Client: The target is a response regulator, with this sequence: MTRVMIVDDSEESRLLLKDFLLAHNHDVVGEASDGIEAIEKYYSIKPELIFLDLVMPNLDGLSVLKKIRSQDHSSKIIVITGNDDQNIFNECTKLGVLAFLIKPFNLNDVLDIIYFSNEITLMK

The starting minibinder is: GPRRFGLADLLLALGNRLAYGDSGPATLIDPALVDEARALKARLPDAPDPEELFERFLRRFRAAVDREREAKGARGGPLRFRDYAPVVDVFR

Folding the sequences together gives this model.
Amino acid sequence: MTRVMIVDDSEESRLLLKDFLLAHNHDVVGEASDGIEAIEKYYSIKPELIFLDLVMPNLDGLSVLKKIRSQDHSSKIIVITGNDDQNIFNECTKLGVLAFLIKPFNLNDVLDIIYFSNEITLMK
Amino acid sequence: GPRRFGLADLLLALGNRLAYGDSGPATLIDPALVDEARALKARLPDAPDPEELFERFLRRFRAAVDREREAKGARGGPLRFRDYAPVVDVFR
């Protein structure tokens, strides 16, 4: 059971992912719909794994990622994006993003990512 | 406990520049690797040195991944998991 936080401004997308994770015995310990909320909840909840959509109102997901990484290099972050912008991909990789979910994705891709994140923890 | 060969080692070789999702068609990077993976998995239970046998395959897999990353270059974007899934799926 992995403690997961979902950061996405789409309520429908968050609910779909949340219901899927709960059905597969993962704990959704937090949700955020914008970047400011995401940063506040990150510090109070300290999730193990974060699904972070880059496109959000108020404070975008890349800014959230930079803020988190200014103080914490250990949390596992999955970036959700609608396309493969090489500059953003390279910047996220330098900031230690674990993997990318490219829209549209199926929910089995989520299970593969969670498995990988857990195997990294067991190895080191 | 005994070393578990396979899935985690392959995922680590693919690394953190890996994209999941996107519905584009899969392109088999190296079809021979799928056949080799299947043959390896069948042999591992009876192999006299299964760790050495798997490590030889893993070196081939890493080399194929590295060639693809070099071909894409620093600006080429992430590798796609679905292009390697047939090899990874052998060890699920």

Consultant: Every structure and binding outcome here is a prediction from modeled complexes, not a measurement.

Client: Would R4G/F81E make the binder better?

Consultant: Probably not; it looks far worse, and no reliable pose emerges. Binder R4, in helix 1, has no steady contact, while F81, in helix 4, rests against target D112. A glutamate there could repel that aspartate, and glycine could loosen helix 1, but the two swaps aren't separated.

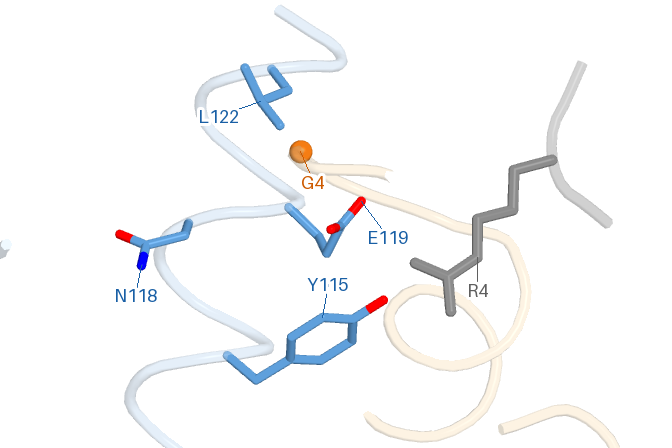
R4G is laid onto the earlier pose near target Y115 and E119, with the old side chain gray, the new one orange and target residues blue. The close-ups each come from a single predicted structure, whose polar contacts are dashed; some don't hold up in repeat predictions, and the text doesn't count them.

Client: A19L/Y20Q, in the binder's strand: keep or toss?

Consultant: Toss; predicted binding falls sharply, with no convincing pose. In the reference, our best design so far, A19 touches target I102, and Y20 lies against target A99, D109, D112 and I113 while its backbone pairs with F100 and I102. Glutamine probably cannot replace that broad ring, though A19L may contribute.

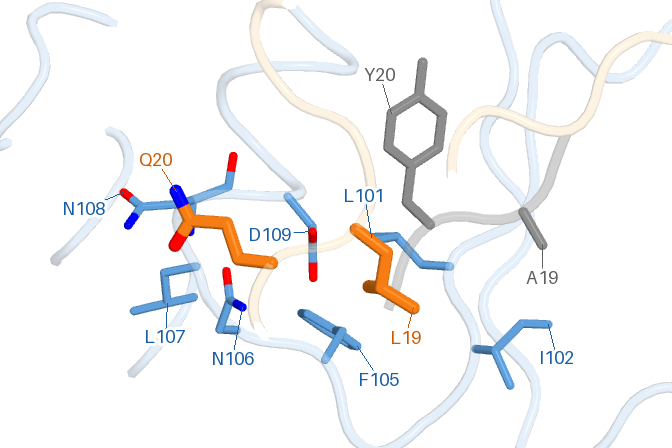
A19L/Y20Q is laid onto the earlier pose near target L101, I102 and D109.

Client: Is the L12I version a better binder than the reference?

Consultant: No, they're predicted to be on par. From helix 1, L12 reaches target F116, I120 and M123, whereas isoleucine keeps only M123. Binder D22 also loses its hold on target I102, yet these losses appear tolerable.

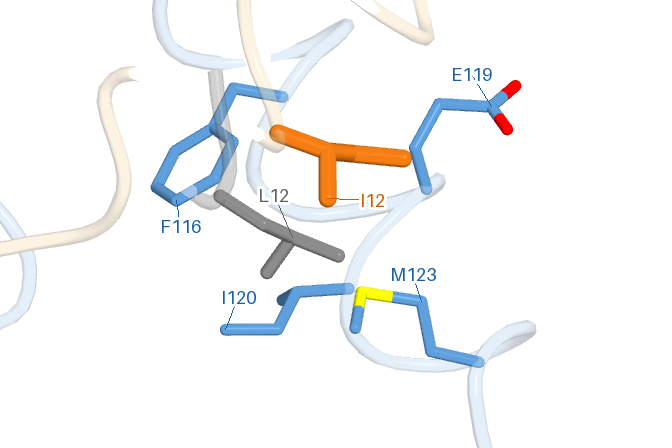
L12I is shown with target F116, I120 and M123.

Client: How does A8L change binding?

Consultant: It erodes predicted binding. Binder A8 sits in helix 1 against target E119, and with leucine the complex cannot be placed with confidence. There may be room only for a small side chain.

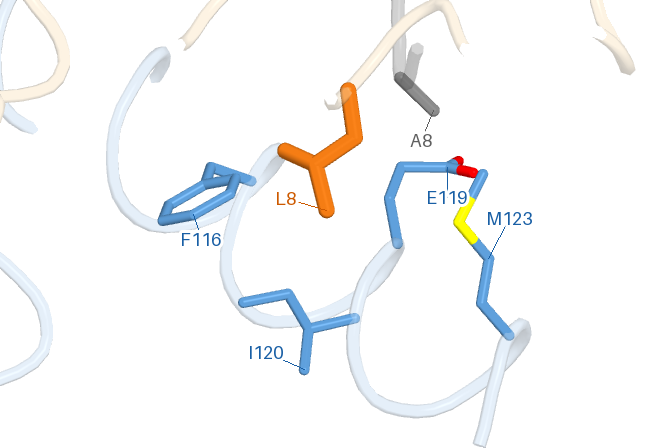
A8L is laid onto the earlier pose near target F116, E119 and M123.

Client: Does P78Y cost us anything?

Consultant: No cost; binding is expected to hold. Either ring in this binder loop leans on target F89. Binder A8 gains contact with target M123, without evident benefit.

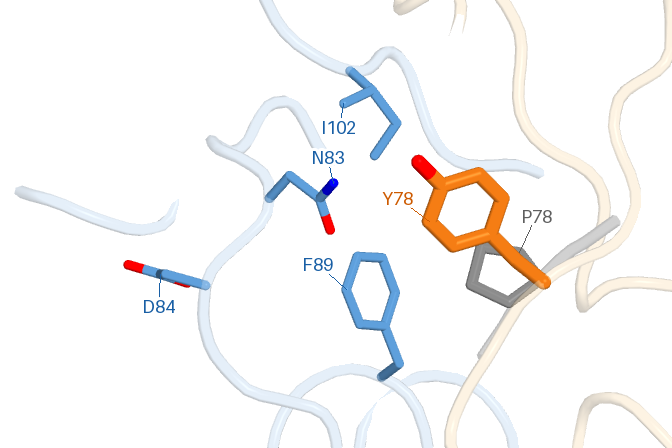
P78Y is shown with target F89 and I102.

Client: Does Y20S undermine what the reference does well?

Consultant: Yes, severely, in the prediction, and no dependable pose remains. Serine could in principle make the same backbone hydrogen bonds to target F100 and I102, so the likely loss is the tyrosine ring's packing around target A99 and I113.

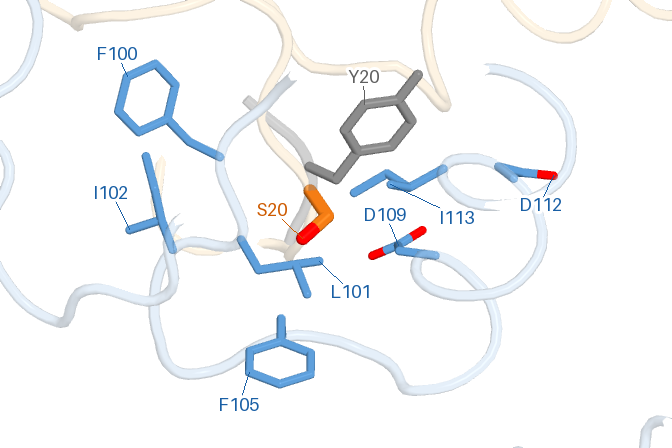
Y20S is shown with target F100, I102, D109 and I113.

Client: Would L12R/G24R make the binder better?

Consultant: Probably, yes, and it becomes the reference. In helix 1, R12 keeps target M123 but gives up F116 and I120, while binder L11 gains target E119. Binder loop position 24 has no steady contact before or after. Added positive charge may suit this acidic target, but the contacts don't explain the gain, and neither swap can take sole credit.

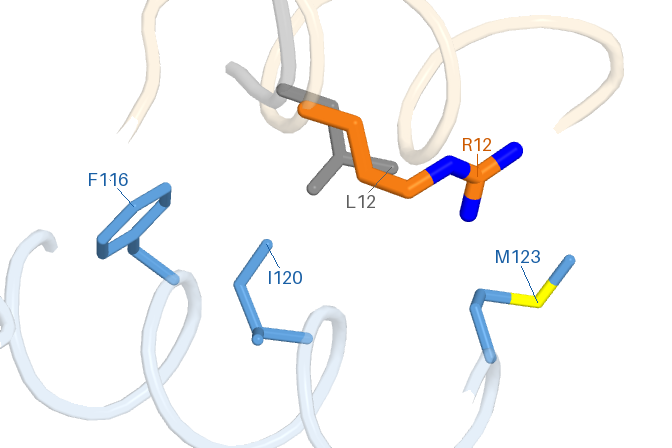
L12R is shown with target F116, I120 and M123.

Client: L18P, in the binder's strand: keep or toss?

Consultant: Toss; modeled binding worsens. The backbone bond to target F100 survives, binder R17 gains target V97 and F100, and binder V88 gains target F116, but binder L11 loses target Y115. Proline may strain the strand; the contacts alone don't settle it.

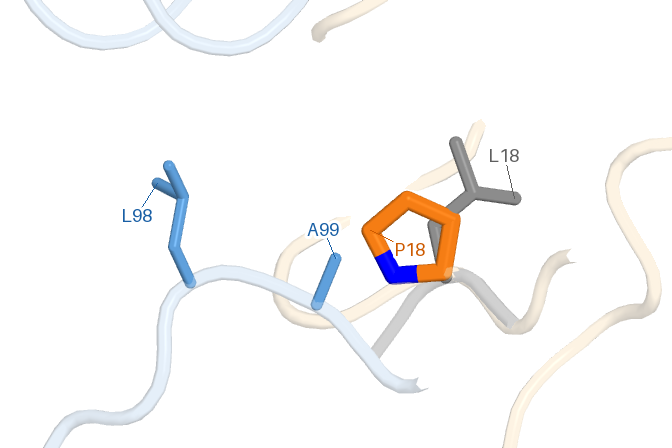
L18P is shown with target L98 and A99.

Client: Is the Y20K version a better binder than the reference?

Consultant: No, it's predicted to be far poorer, with no trustworthy pose. The reference's Y20 lies against target A99, D112, I113 and F116. Lysine might complement the aspartate, but a flexible charged chain seems a poor substitute for a ring on that largely nonpolar patch.

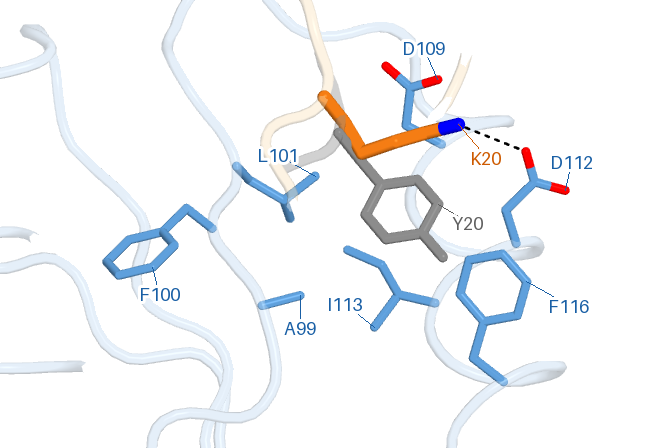
Y20K is shown with target A99, D112, I113 and F116.

Client: Briefly, how does R75K change binding?

Consultant: It leaves predicted binding as is. Binder R75, in helix 3, only grazes target Q86, while K75 makes a backbone hydrogen bond to it. Binder L11 and R12 lose target Y115 and M123 respectively, perhaps offsetting that.

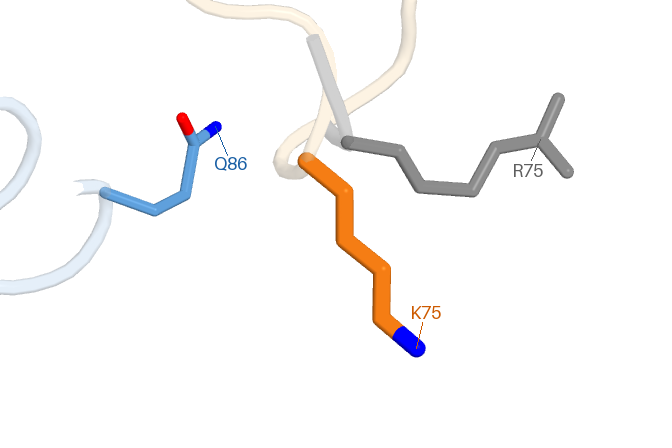
R75K is shown with target Q86.

Client: Does A8T/G15L cost us anything?

Consultant: Yes, a great deal of predicted binding, and the pose becomes uncertain. Binder A8 in helix 1 and G15 in the following loop just brush target E119 and F116 respectively. Larger residues may crowd these spots, echoing A8L, or the loop may need glycine's flexibility.

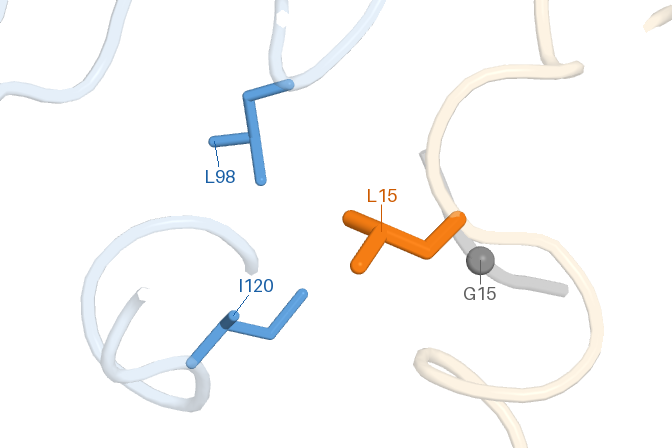
G15L is shown with target L98 and I120.

Client: Does N16L/G21F, on either side of the binder's strand, undermine the reference?

Consultant: Yes, modeled binding is far worse. Binder position 16 loses target L98, and the pose shifts. Where G21 hardly touched, F21 lies against target L101, D109 and I113 and pairs with the F100 and I102 backbone, normally binder Y20's role. Binder L18 loses its bond to target F100. The strand appears to slip out of register.

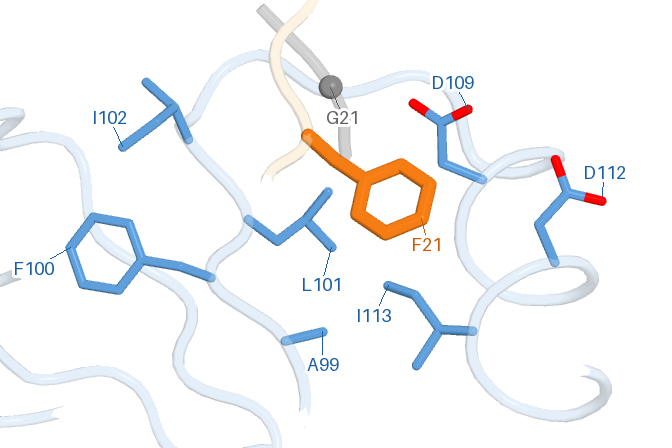
G21F is shown with target F100, L101, I102, D109 and I113.

Client: Would L11I/Y20R make the binder better?

Consultant: Probably not; it looks far worse, with no settled pose. Binder L11 ordinarily holds helix 1 against target Y115, F116 and E119, so both helix and strand are disturbed. Losing the ring at binder position 20 fits the other results there, though isoleucine may add to the damage.

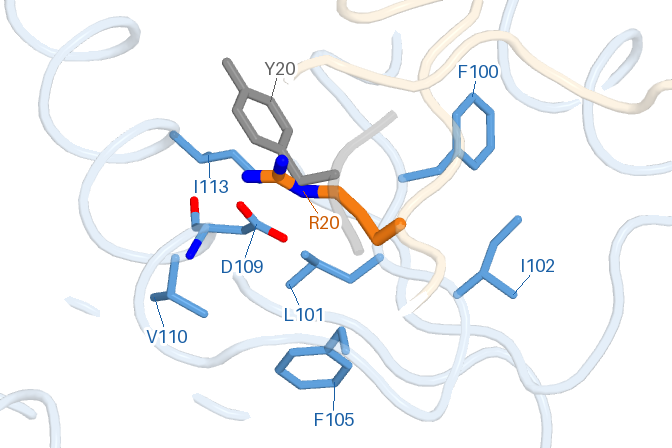
Y20R is shown with target F100, I102, D109 and I113.

Client: L18I: keep or toss?

Consultant: Either; computed binding is unaffected, so the reference stays. Both hydrophobic residues keep the strand's backbone bond to target F100. A new salt bridge from binder R82 to target D109 brings no clear advantage.

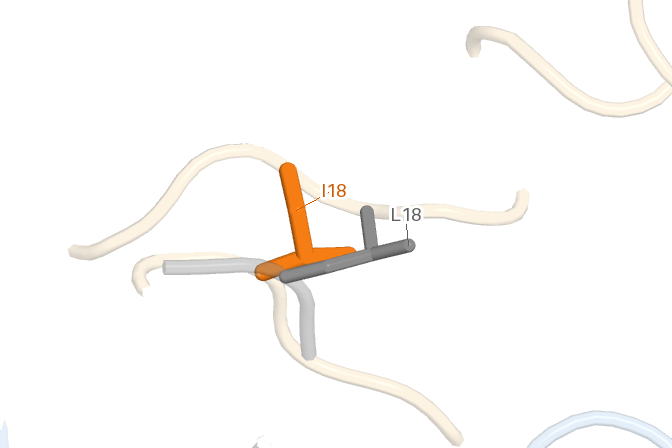
L18I is shown with no target residue close enough to draw.

Client: Is the R17P version a better binder than the reference?

Consultant: Yes, it's predicted to be better, and it becomes the reference. In the loop before the strand, R17 touches only target T93, whereas proline nestles against T93, V97, A99 and F100. Binder A8, L11 and V88 gain target M123, I120 and F116 respectively, though L11 lets go of Y115. The compact ring probably suits this mostly nonpolar patch and may steady the entry to the strand.

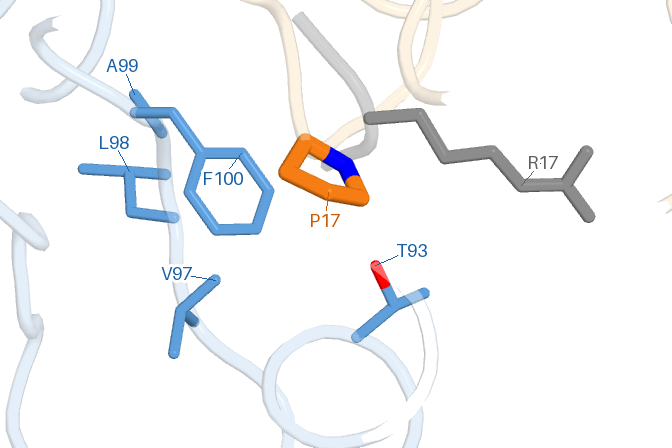
R17P is shown with target T93, V97, A99 and F100.

Client: How does L18V/G21F change binding?

Consultant: It erodes predicted binding. The pose shifts again, with binder F21 taking up the backbone pairing to target F100 and I102. Binder position 18 trades its backbone bond for packing on target T93, A99 and F100, while binder P17 loses T93 and V97. Both rounds with G21F shift, suggesting that a second aromatic ring competes for binder Y20's site, though that swap never appears alone.

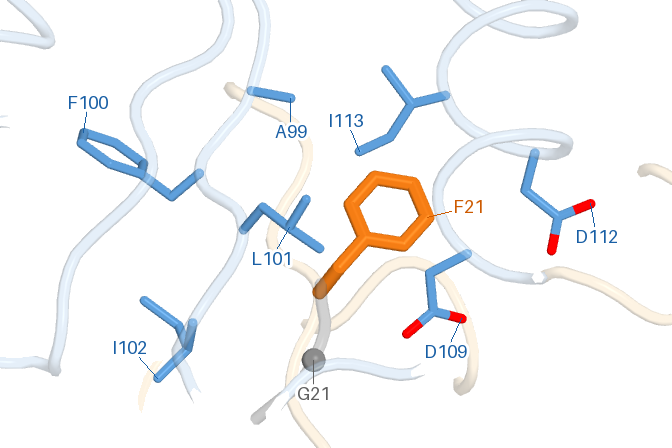
G21F is shown with target A99, L101, D109, D112 and I113.

Client: Does L7M cost us anything?

Consultant: No cost; modeled binding holds. In helix 1, L7 touches target Y115, F116 and E119, and methionine keeps only F116. Binder Y20 gains that same phenylalanine as binder V88 loses it, so packing here seems adaptable.

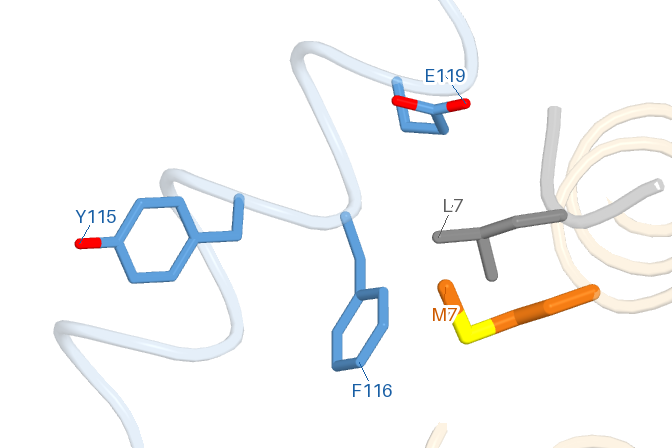
L7M is shown with target Y115, F116 and E119.

Client: Does L18E/A74M undermine what the reference does well?

Consultant: Yes, predicted binding drops steeply. Binder E18 keeps the backbone bond to target F100, while M74, in helix 3, loses alanine's faint touch on target Q86 and N90. Binder L11 and P17 lose target I120 and V97 respectively. Glutamate may unsettle the strand, but these modest changes don't explain so large a drop.

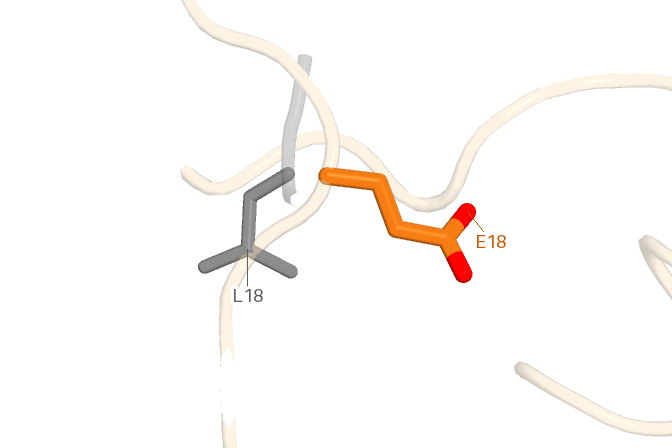
L18E is shown with no target residue near enough to include.

Client: Would G77E make the binder better?

Consultant: Probably, yes, and it becomes the reference. Binder G77, in a loop, makes a backbone hydrogen bond to target Q86. E77 has no steady contact, but binder R75 now supplies such a bond, and binder R12 and Y20 gain target I120 and F116 respectively. The benefit seems indirect, perhaps through a reshaped loop.

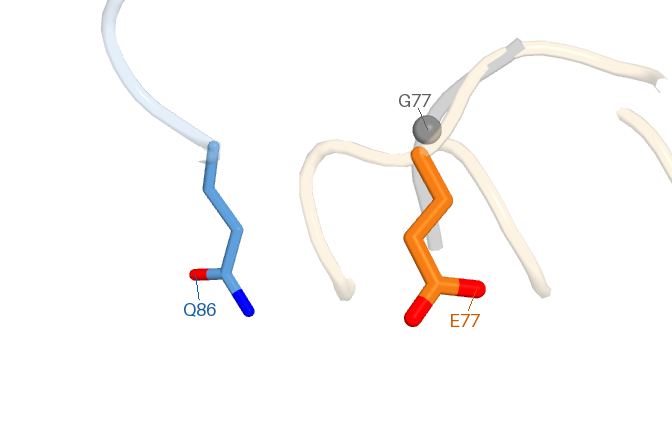
G77E is shown with target Q86.

Client: Which design is best overall?

Consultant: The one carrying L12R/R17P/G24R/G77E, which has a confidently modeled interface and is predicted to bind far better than the start: GPRRFGLADLLRALGNPLAYGDSRPATLIDPALVDEARALKARLPDAPDPEELFERFLRRFRAAVDREREAKGARGEPLRFRDYAPVVDVFR

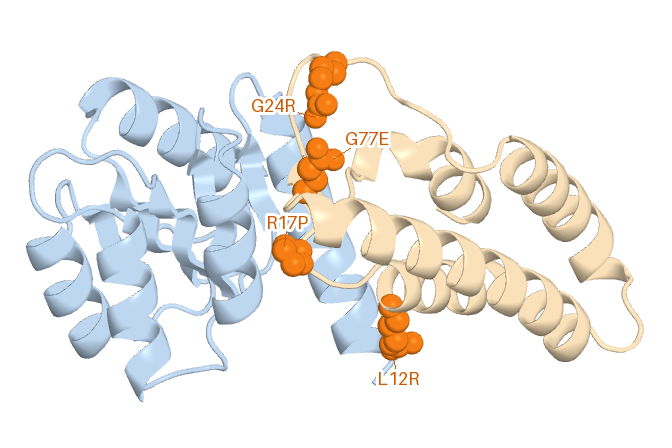
The whole final complex shows the target in pale blue, the binder in pale orange and side chains that differ from the start as orange spheres.

Client: What does this target want from a binder?

Consultant: The predictions favor backbone pairing from binder L18, Y20 and D22 to target F100, I102 and P104. They favor tyrosine at binder position 20, covering target A99, D109, I113 and F116, with proline at binder position 17 and leucine or isoleucine at 18.

They also favor nonpolar packing on the target helix bearing Y115, F116 and I120, supplied by binder L7, L11, F81 and V88. At the edges, binder P78 meets target F89, and binder R92 forms a salt bridge with target D112. The binder's arginines at 12 and 24 help as a pair, and its glutamate at 77 seems to help indirectly.

On the binder, the predictions argue against replacing Y20 with a small polar or charged residue, enlarging A8, or putting proline at 18. Less certainly, because these come only in paired swaps, they disfavor bulk at 15, glutamate at 18 or 81, and phenylalanine at 21, which seems to pull the strand out of register.